Q: What is the starting design, and how does it sit on its target?

A: It is a 66-residue minibinder against an acyl-CoA dehydrogenase family protein from Slackia heliotrinireducens.

Target: MLPPATALSGLNGTIWITYAANFLGMTERVYEMAKEYVMQRTRMDKPLGTFQAVAHAVANAKVNIEAMRGLILNAIDNVTTGNANSVLCFGAKVYCRQTAMKTIESLLELWGGVGVTEEACVARYMRDAIAAGPGEYPTFALLDIIAQKEGLPVETQLDFVHWTDVAYEGYNQPEE

Starting binder: SDLLDEFIKDFEFELSDPGKKGASPKEVLLEFLVFFGENADSGEFDDKEVEKFFELADFFIREFFN

The predicted pose of the binder on its target:
């Protein structure tokens, strides 16, 4: 059941922050699994984490996690200071979705073909679970809103907006 | 599921007793918000639980710090 249109129809920042935090949590879970794996698995009698390419992938993942965390904390501040419809609130979801998918993919590469299953591909499961979440809007719709807030004359698709205001079956989300 | 209910109880307890020195209220809130992502591979949440989580997140972000 999608949320009632009136409860979430304002496109307020809390829904986008919550989506962003879900992506962050997913990324942190995969990060901790990858970090443990590269210290326990060996190659040439050394932990995988000894090899620079592996260590850099883990380090880059940590950098991306901290960037997502900082962005989300700042977006929370926007809501608590009355700026729930700020560019940052919409951008938190856009950025964290893109960054999480990239980061998780790079970390999953560290397992290669060994030990990786569809159940271990957290990104795939999270994509499916988020699609069932309330008020999911496609990235292009969030980007249209951001562009308009930045003063660009791009038009929002009226059919999409009216469809989500009615908020019932037939949720057809553009694929990304 | 029982997992989400237990998590909510633990979070409400931590809010009422901020026992971890050095953790800001905003950091505690973020630990709540990442819960679904951290447990995405569990497969234990149905659509109603996801909706409840988003409603609680909205409440905590809006009301706890105002």
């Amino acid at each position: 059941m999608l949320p009632p249109a009136t409860a979430l129809s304002g496109l307020n920042g809390t829904i986008w922050i919550t989506y962003a935090a879900n992506f962050l949590g997913m990324t942190e879970r995969v990060y901790e699994m990858a970090k443990e794996y590269v210290m326990q698995r060996t190659r040439m009698d050394k932990p995988l984490g000894t090899f620079q390419a592996v260590a850099h992938a883990v380090a880059n993942a940590k950098v991306n996690i901290e960037a997502m965390r900082g962005l989300i904390l700042n977006a929370i501040d926007n809501v608590t200071t009355g700026n729930a419809n700020s560019v940052l609130c919409f951008g938190a979801k856009v950025y964290c979705r893109q960054t999480a998918m990239k980061t998780i993919e790079s970390l999953l590469e560290l397992w290669g073909g060994v030990g990786v299953t569809e159940e271990a591909c957290v990104a795939r499961y999270m994509r499916d679970a988020i699609a069932a979440g309330p008020g999911e809007y496609p990235t292009f719709a969030l980007l249209d809103i951001i562009a308009q807030k930045e003063g660009l004359p791009v038009e929002t698709q009226l059919d999409f907006v009216h469809w989500t205001d009615v908020a019932y079956e037939g949720y057809n989300q553009p694929e990304e | 599921s029982d997992l989400l209910d237990e998590f909510i109880k633990d979070f409400e307890f931590e809010l009422s007793d901020p026992g971890k020195k050095g953790a800001s209220p905003k950091e505690v809130l973020l630990e709540f918000l990442v819960f679904f992502g951290e447990n995405a591979d569990s497969g234990e949440f149905d659509d109603k639980e996801v909706e409840k989580f988003f409603e609680l997140a909205d409440f905590f972000i809006r009301e706890f710090f105002n």

The binder's second and third helices lie against a largely helical surface. Helix 2 meets target Ala21, Leu24, Ile72, Leu73 and Ile76, and helix 3 covers target Thr14, Ile17 and Thr18. All structures and binding effects here are computed, not measured, and may be mistaken. Each variant is compared with the template, the best design so far.

Q: What do V34I and D47Q do? Binder Val34 touches target Ala21 and Leu24, while Asp47 has no lasting contact.

A: The modelled interface deteriorates. Ile34 keeps both partners, but the binder's contacts with target Gly25 and Thr18 thin out. The extra methyl may hold the helices slightly apart.

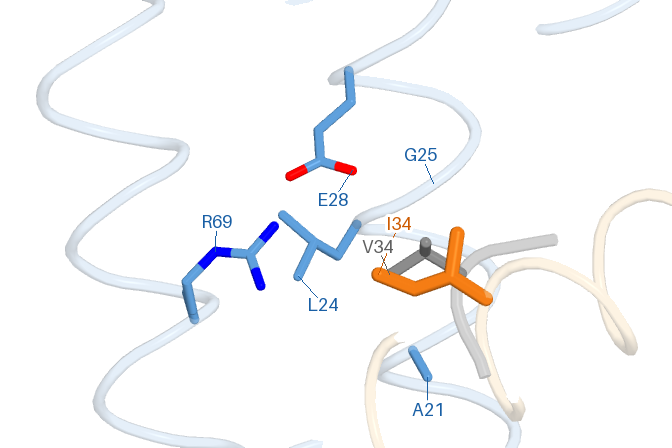
V34I beside target Ala21 and Leu24, with the old side chain gray, the new one orange and target residues blue. Here and below, any dashes link polar atoms that lie close in one sampled model; the text follows the consensus of the predictions, so the two can differ.

Q: What about E31D with L33F? Glu31 forms a salt bridge with target Arg69, and Leu33 grazes the surface around target Ala21.

A: This is a far poorer predicted binder, with no reliable placement. The ring may be too bulky, or the shorter acid may lose reach.

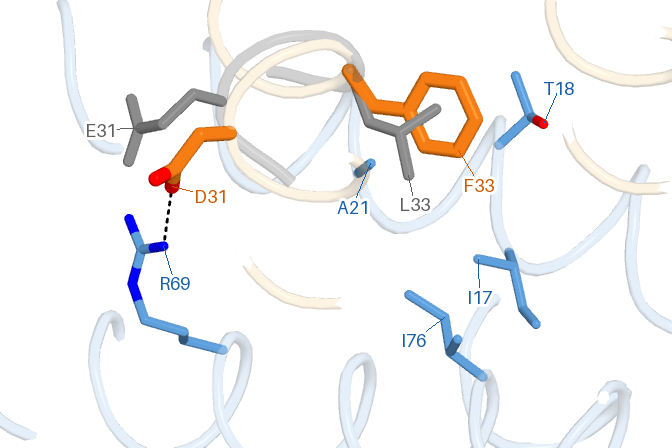
L33F and E31D near target Thr18, Ala21 and Arg69.

Q: And E38K, V50L and F54T? Glu38 sits by target Gly25 and Glu28, Val50 brushes target Pro134, and Phe54 covers target Ile15, Thr18, Tyr19 and Pro134.

A: The combination is predicted to be deleterious. The binder shifts and Lys38 pairs with target Glu28, but neither Leu50 nor Thr54 holds a contact. Lost helix 3 packing probably outweighs the new salt bridge.

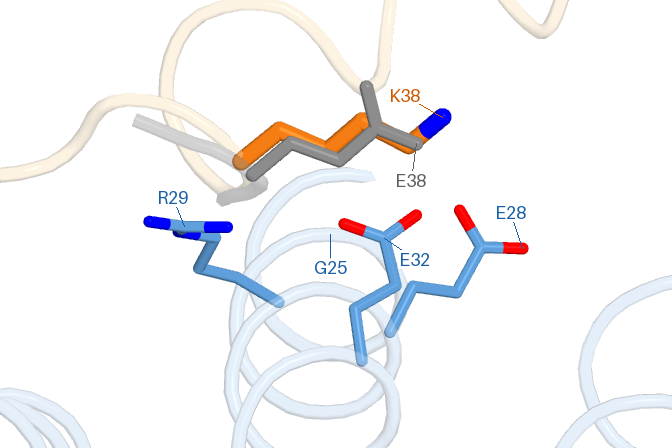
E38K near target Gly25, Glu28 and Arg29.

Q: How do I61M and F64T fare? Ile61 rests on target Thr14, Ile17 and Val79, and Phe64 has no steady partner.

A: The modelled interface improves, and this becomes the template. Met61 keeps those contacts and adds a backbone hydrogen bond to target Thr80, which Thr64 just brushes. The binder shifts, bringing Leu30 onto target Ala21 and Glu38 onto target Arg29. Flexible methionine may allow better seating, though neither substitution is tested alone.

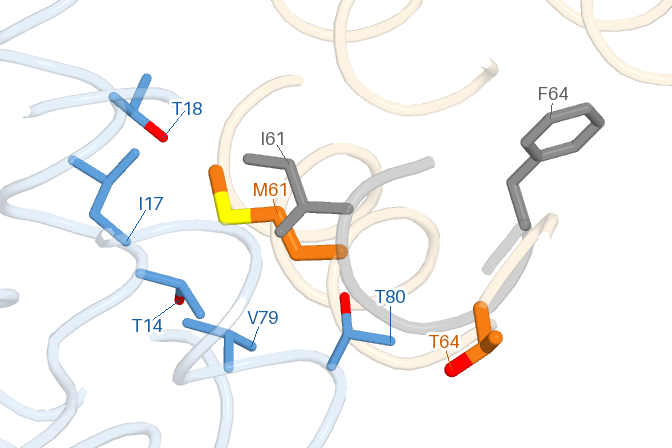
I61M and F64T near target Thr14, Ile17, Val79 and Thr80.

Q: What of L33I, G37N and E51A? Leu33 touches target Ala21, Gly37 skims target Asn22 and Arg29, and Glu51 meets target Leu8.

A: They give a poorer predicted binder. Ile33 adds target Thr18, and Asn37 hydrogen-bonds to that residue's backbone, but Ala51 loses contact and binder Phe53 and Phe54 lose some packing. A side chain in place of glycine may crowd the interface.

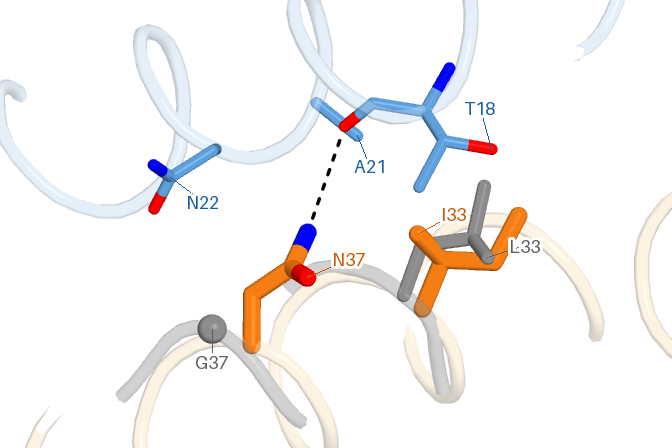
L33I and G37N beside target Thr18, Ala21 and Asn22.

Q: And E55I, D58T and R62V? Glu55 touches target Leu8, Asp58 hydrogen-bonds to target Asn12 and Thr14, and Arg62 also bonds to that Asn12.

A: The predicted effect is deleterious. Thr58 keeps the bond to target Thr14, and the new side chains find target leucines, but both bonds to Asn12 vanish as the binder moves. The added nonpolar contact apparently does not compensate.

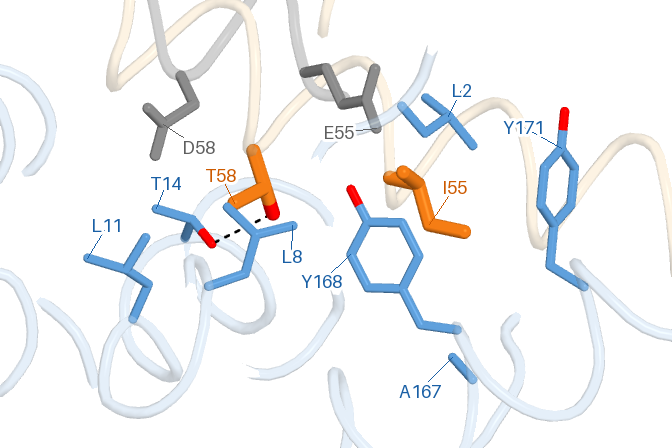
D58T and E55I near target Leu2, Leu8, Leu11 and Thr14.

Q: What happens with E27Y, D41G and A57P? Glu27 lies on target Leu73, Asp41 pairs with target Arg29, and Ala57 grazes target Thr18.

A: The modelled interface deteriorates sharply. Tyr27 keeps its partner and Pro57 meets target Thr14, but the salt bridge disappears and binder Leu30 leaves target Ala21 and Leu24. Glycine and proline both tend to destabilize helices, which could explain the displacement.

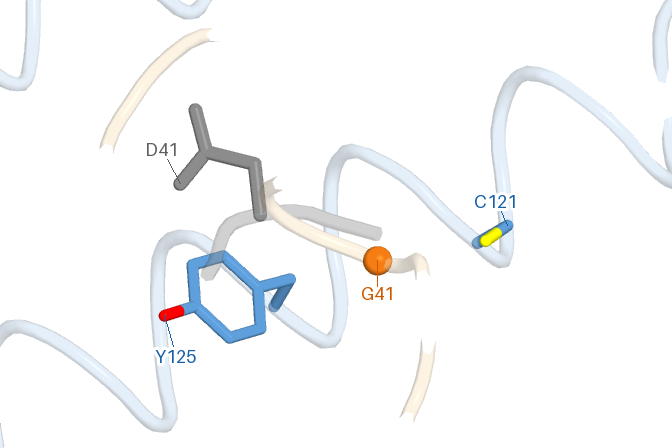
D41G near target Cys121 and Tyr125, with the old binder overlaid on the new pose.

Q: What about E38D, M61I and F65N? Glu38 touches target Arg29, Met61 holds its patch around target Val79, and Phe65 now has no stable contact.

A: The result is a poorer predicted binder. Asp38 loses its partner, Asn65 only grazes target Val79, and Ile61 packs without the bond to target Thr80. That fits a preference for methionine, without isolating it.

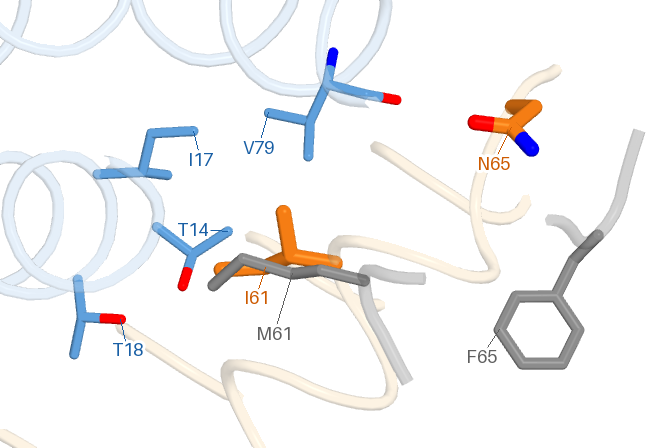
M61I and F65N near target Thr14, Ile17 and Val79.

Q: And L30N with D47E? Leu30 nestles among target Ala21, Leu24, Ile72 and Leu73, while Asp47 brushes target Tyr171.

A: These are predicted to be strongly deleterious, leaving no dependable pose. The likelier cause is a polar amide facing a hydrophobic patch.

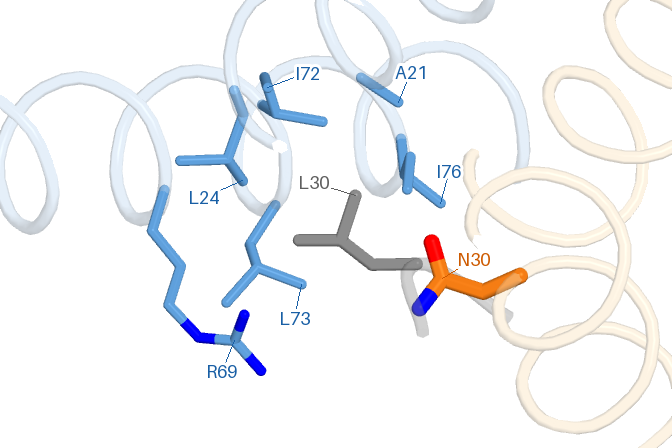
L30N among target Ala21, Leu24, Ile72 and Leu73, with the variant overlaid on the earlier pose.

Q: How does L33I do with D41N? The template's Leu33 touches target Ala21, and Asp41 pairs with target Arg29.

A: The pair is predicted to be neutral, so the template stays. Ile33 again adds target Thr18, and Asn41 hydrogen-bonds to target Asn22, perhaps offsetting the lost salt bridge.

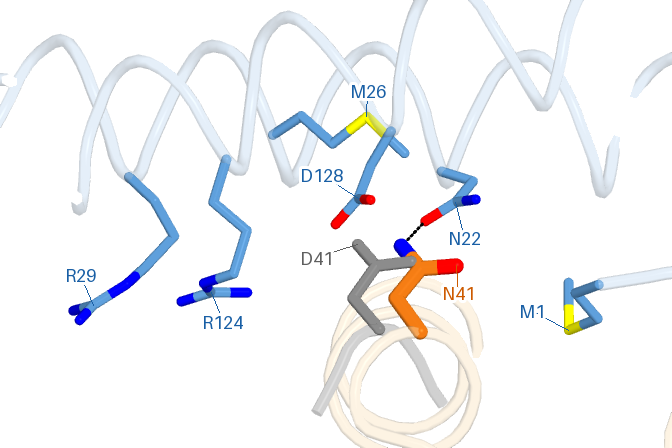
D41N near target Asn22 and Arg29.

Q: What about L30F and E51D? Leu30 occupies its hydrophobic patch, and Glu51 touches target Leu8.

A: The modelled interface deteriorates greatly, and the binder's position becomes uncertain. Phenylalanine is nonpolar but may be too large for this site, although Asp51 could contribute.

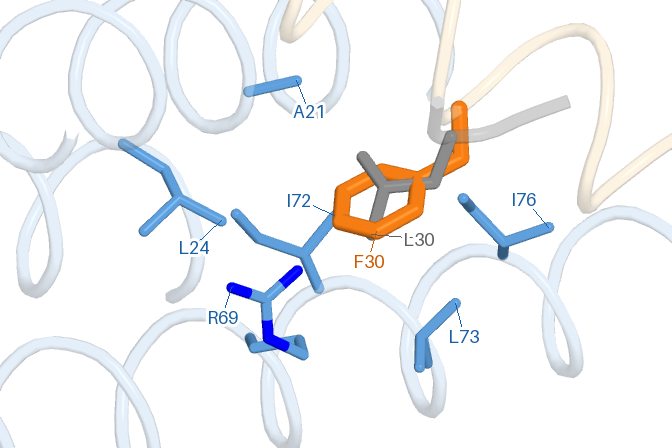
L30F among target Ala21, Leu24, Ile72 and Leu73.

Q: And D41N, S42R and F54I? Asp41 pairs with target Arg29, Ser42 has no regular partner, and Phe54 lies on target Thr18 and Tyr19.

A: This is a better predicted binder and becomes the template. Asn41 bonds to target Asn22, Arg42 makes no steady contact, and Ile54 sits on target Thr14 and Thr18. As the pose shifts, binder Glu55 and Asp58 reach target Leu11, and Leu29 regains target Ile76. Isoleucine may permit closer seating while keeping packing that threonine lacked, but the three substitutions share the credit.

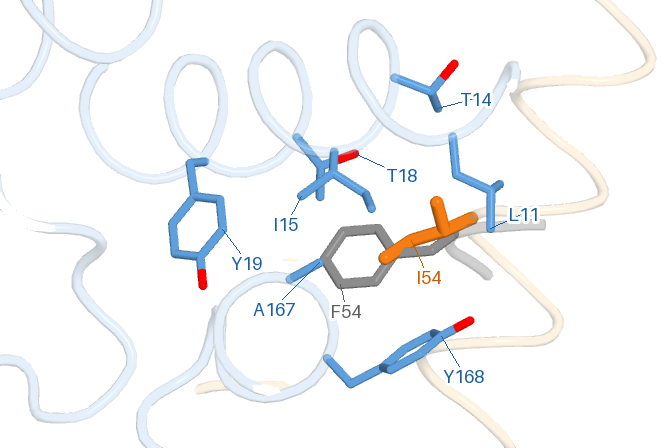
F54I near target Leu11, Thr14, Thr18 and Tyr19.

Q: What do L30E and F36L do? Leu30 still meets target Ala21, Leu24, Ile72 and Leu73, and Phe36 has no lasting contact.

A: They make a much poorer predicted binder, with no trustworthy pose. Burying a charge is probably costly. All three replacements of Leu30 accompany a large loss, though each comes with another substitution.

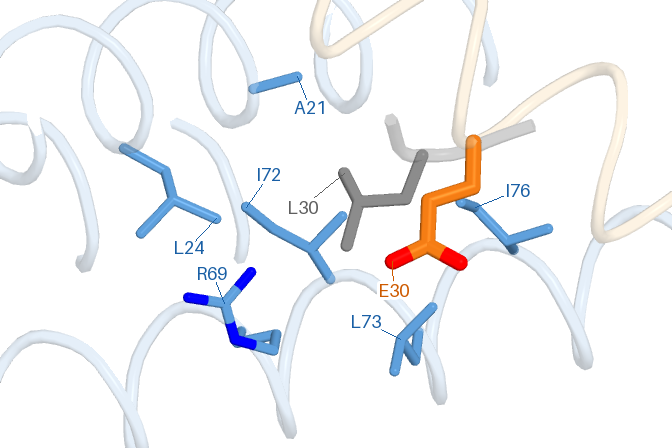
L30E among target Ala21, Leu24, Ile72 and Leu73.

Q: And D10E with F60H? Neither Asp10 nor Phe60 steadily touches the target.

A: The pair is predicted to be beneficial and is carried forward. Neither new residue engages the target either, so the contacts do not explain the gain.

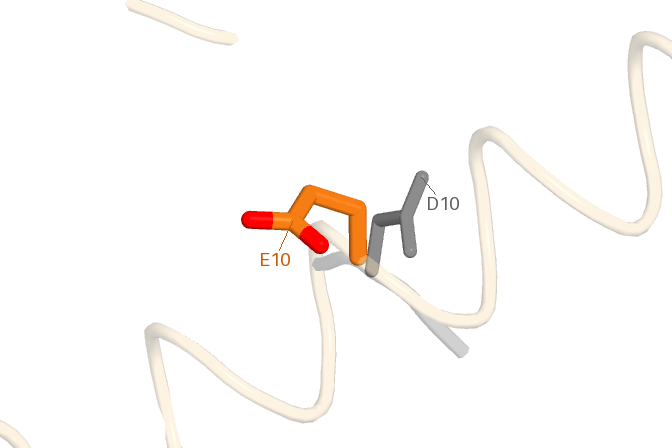
D10E, with no target residue close enough to be drawn.

Q: What about E38D with E51A? Glu38 now forms a salt bridge with target Arg29, and Glu51 only skims target Leu8.

A: The modelled interface is essentially unchanged, and the template stands. Asp38 keeps the bridge and Ala51 the faint contact, so either acid seems to reach in this pose. With E51A and L33I each tolerated elsewhere, G37N becomes the main suspect in their earlier combination.

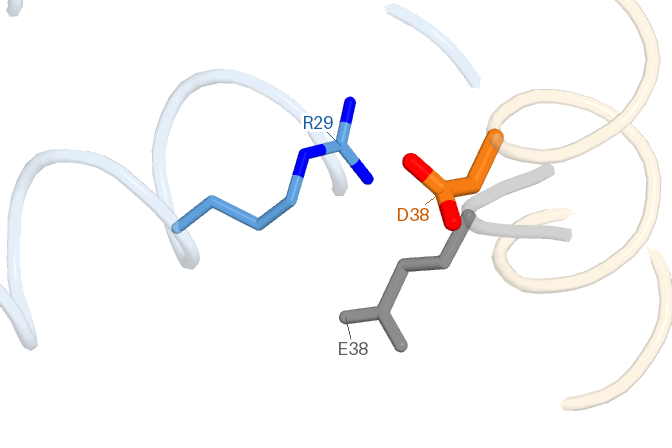
E38D beside target Arg29.

Q: And E31D with D47Q? Neither Glu31 nor Asp47 has a steady partner in this template.

A: The predicted effect is neutral, and neither is kept. Asp31 gains a salt bridge with target Arg69, while Gln47 stays free. This points toward L33F and V34I as the causes of the earlier losses, though the template has since changed.

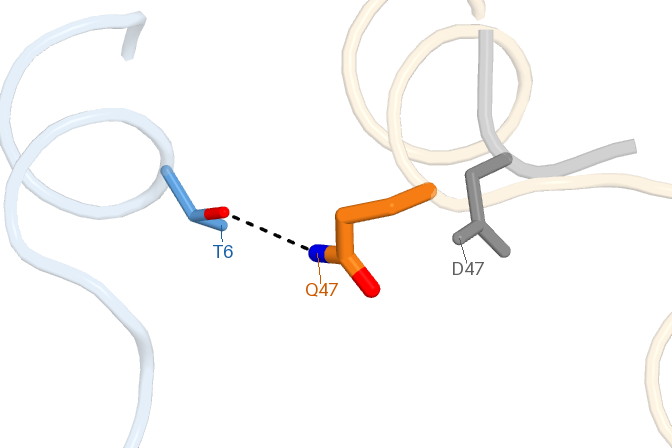
D47Q near target Thr6.

Q: Which design is best overall?

A: The one carrying D10E, D41N, S42R, F54I, F60H, I61M and F64T. It is a far better predicted binder than the start, with a confidently modelled interface.

Final binder: SDLLDEFIKEFEFELSDPGKKGASPKEVLLEFLVFFGENANRGEFDDKEVEKFIELADFHMRETFN

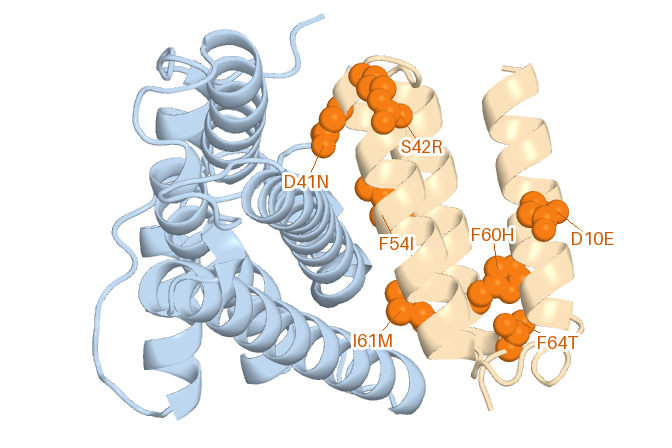
The final complex, with the target pale blue, the binder pale orange and the changed side chains as orange spheres.

Q: What does this target want from a binder?

A: On helix 2, the predictions favor leucine at 30 against target Ala21, Leu24, Ile72 and Leu73, flanked by modest aliphatic residues at 29, 33 and 34, with glycine at 37. Around these, binder Lys26 pairs with target Asp77, an acid at 38 with target Arg29, and Asn41 with target Asn22.

On helix 3, they favor isoleucine at 54 on target Leu11 and Thr18, a hydrogen-bonding side chain at 58 for target Thr14, and methionine at 61 by target Ile76, Val79 and Thr80.

They disfavor polar or aromatic residues at 30, extra bulk at 33, 34 or 37, threonine at 54, and new helix breakers, although these are inferences from combined substitutions. An added salt bridge does not by itself ensure better predicted binding.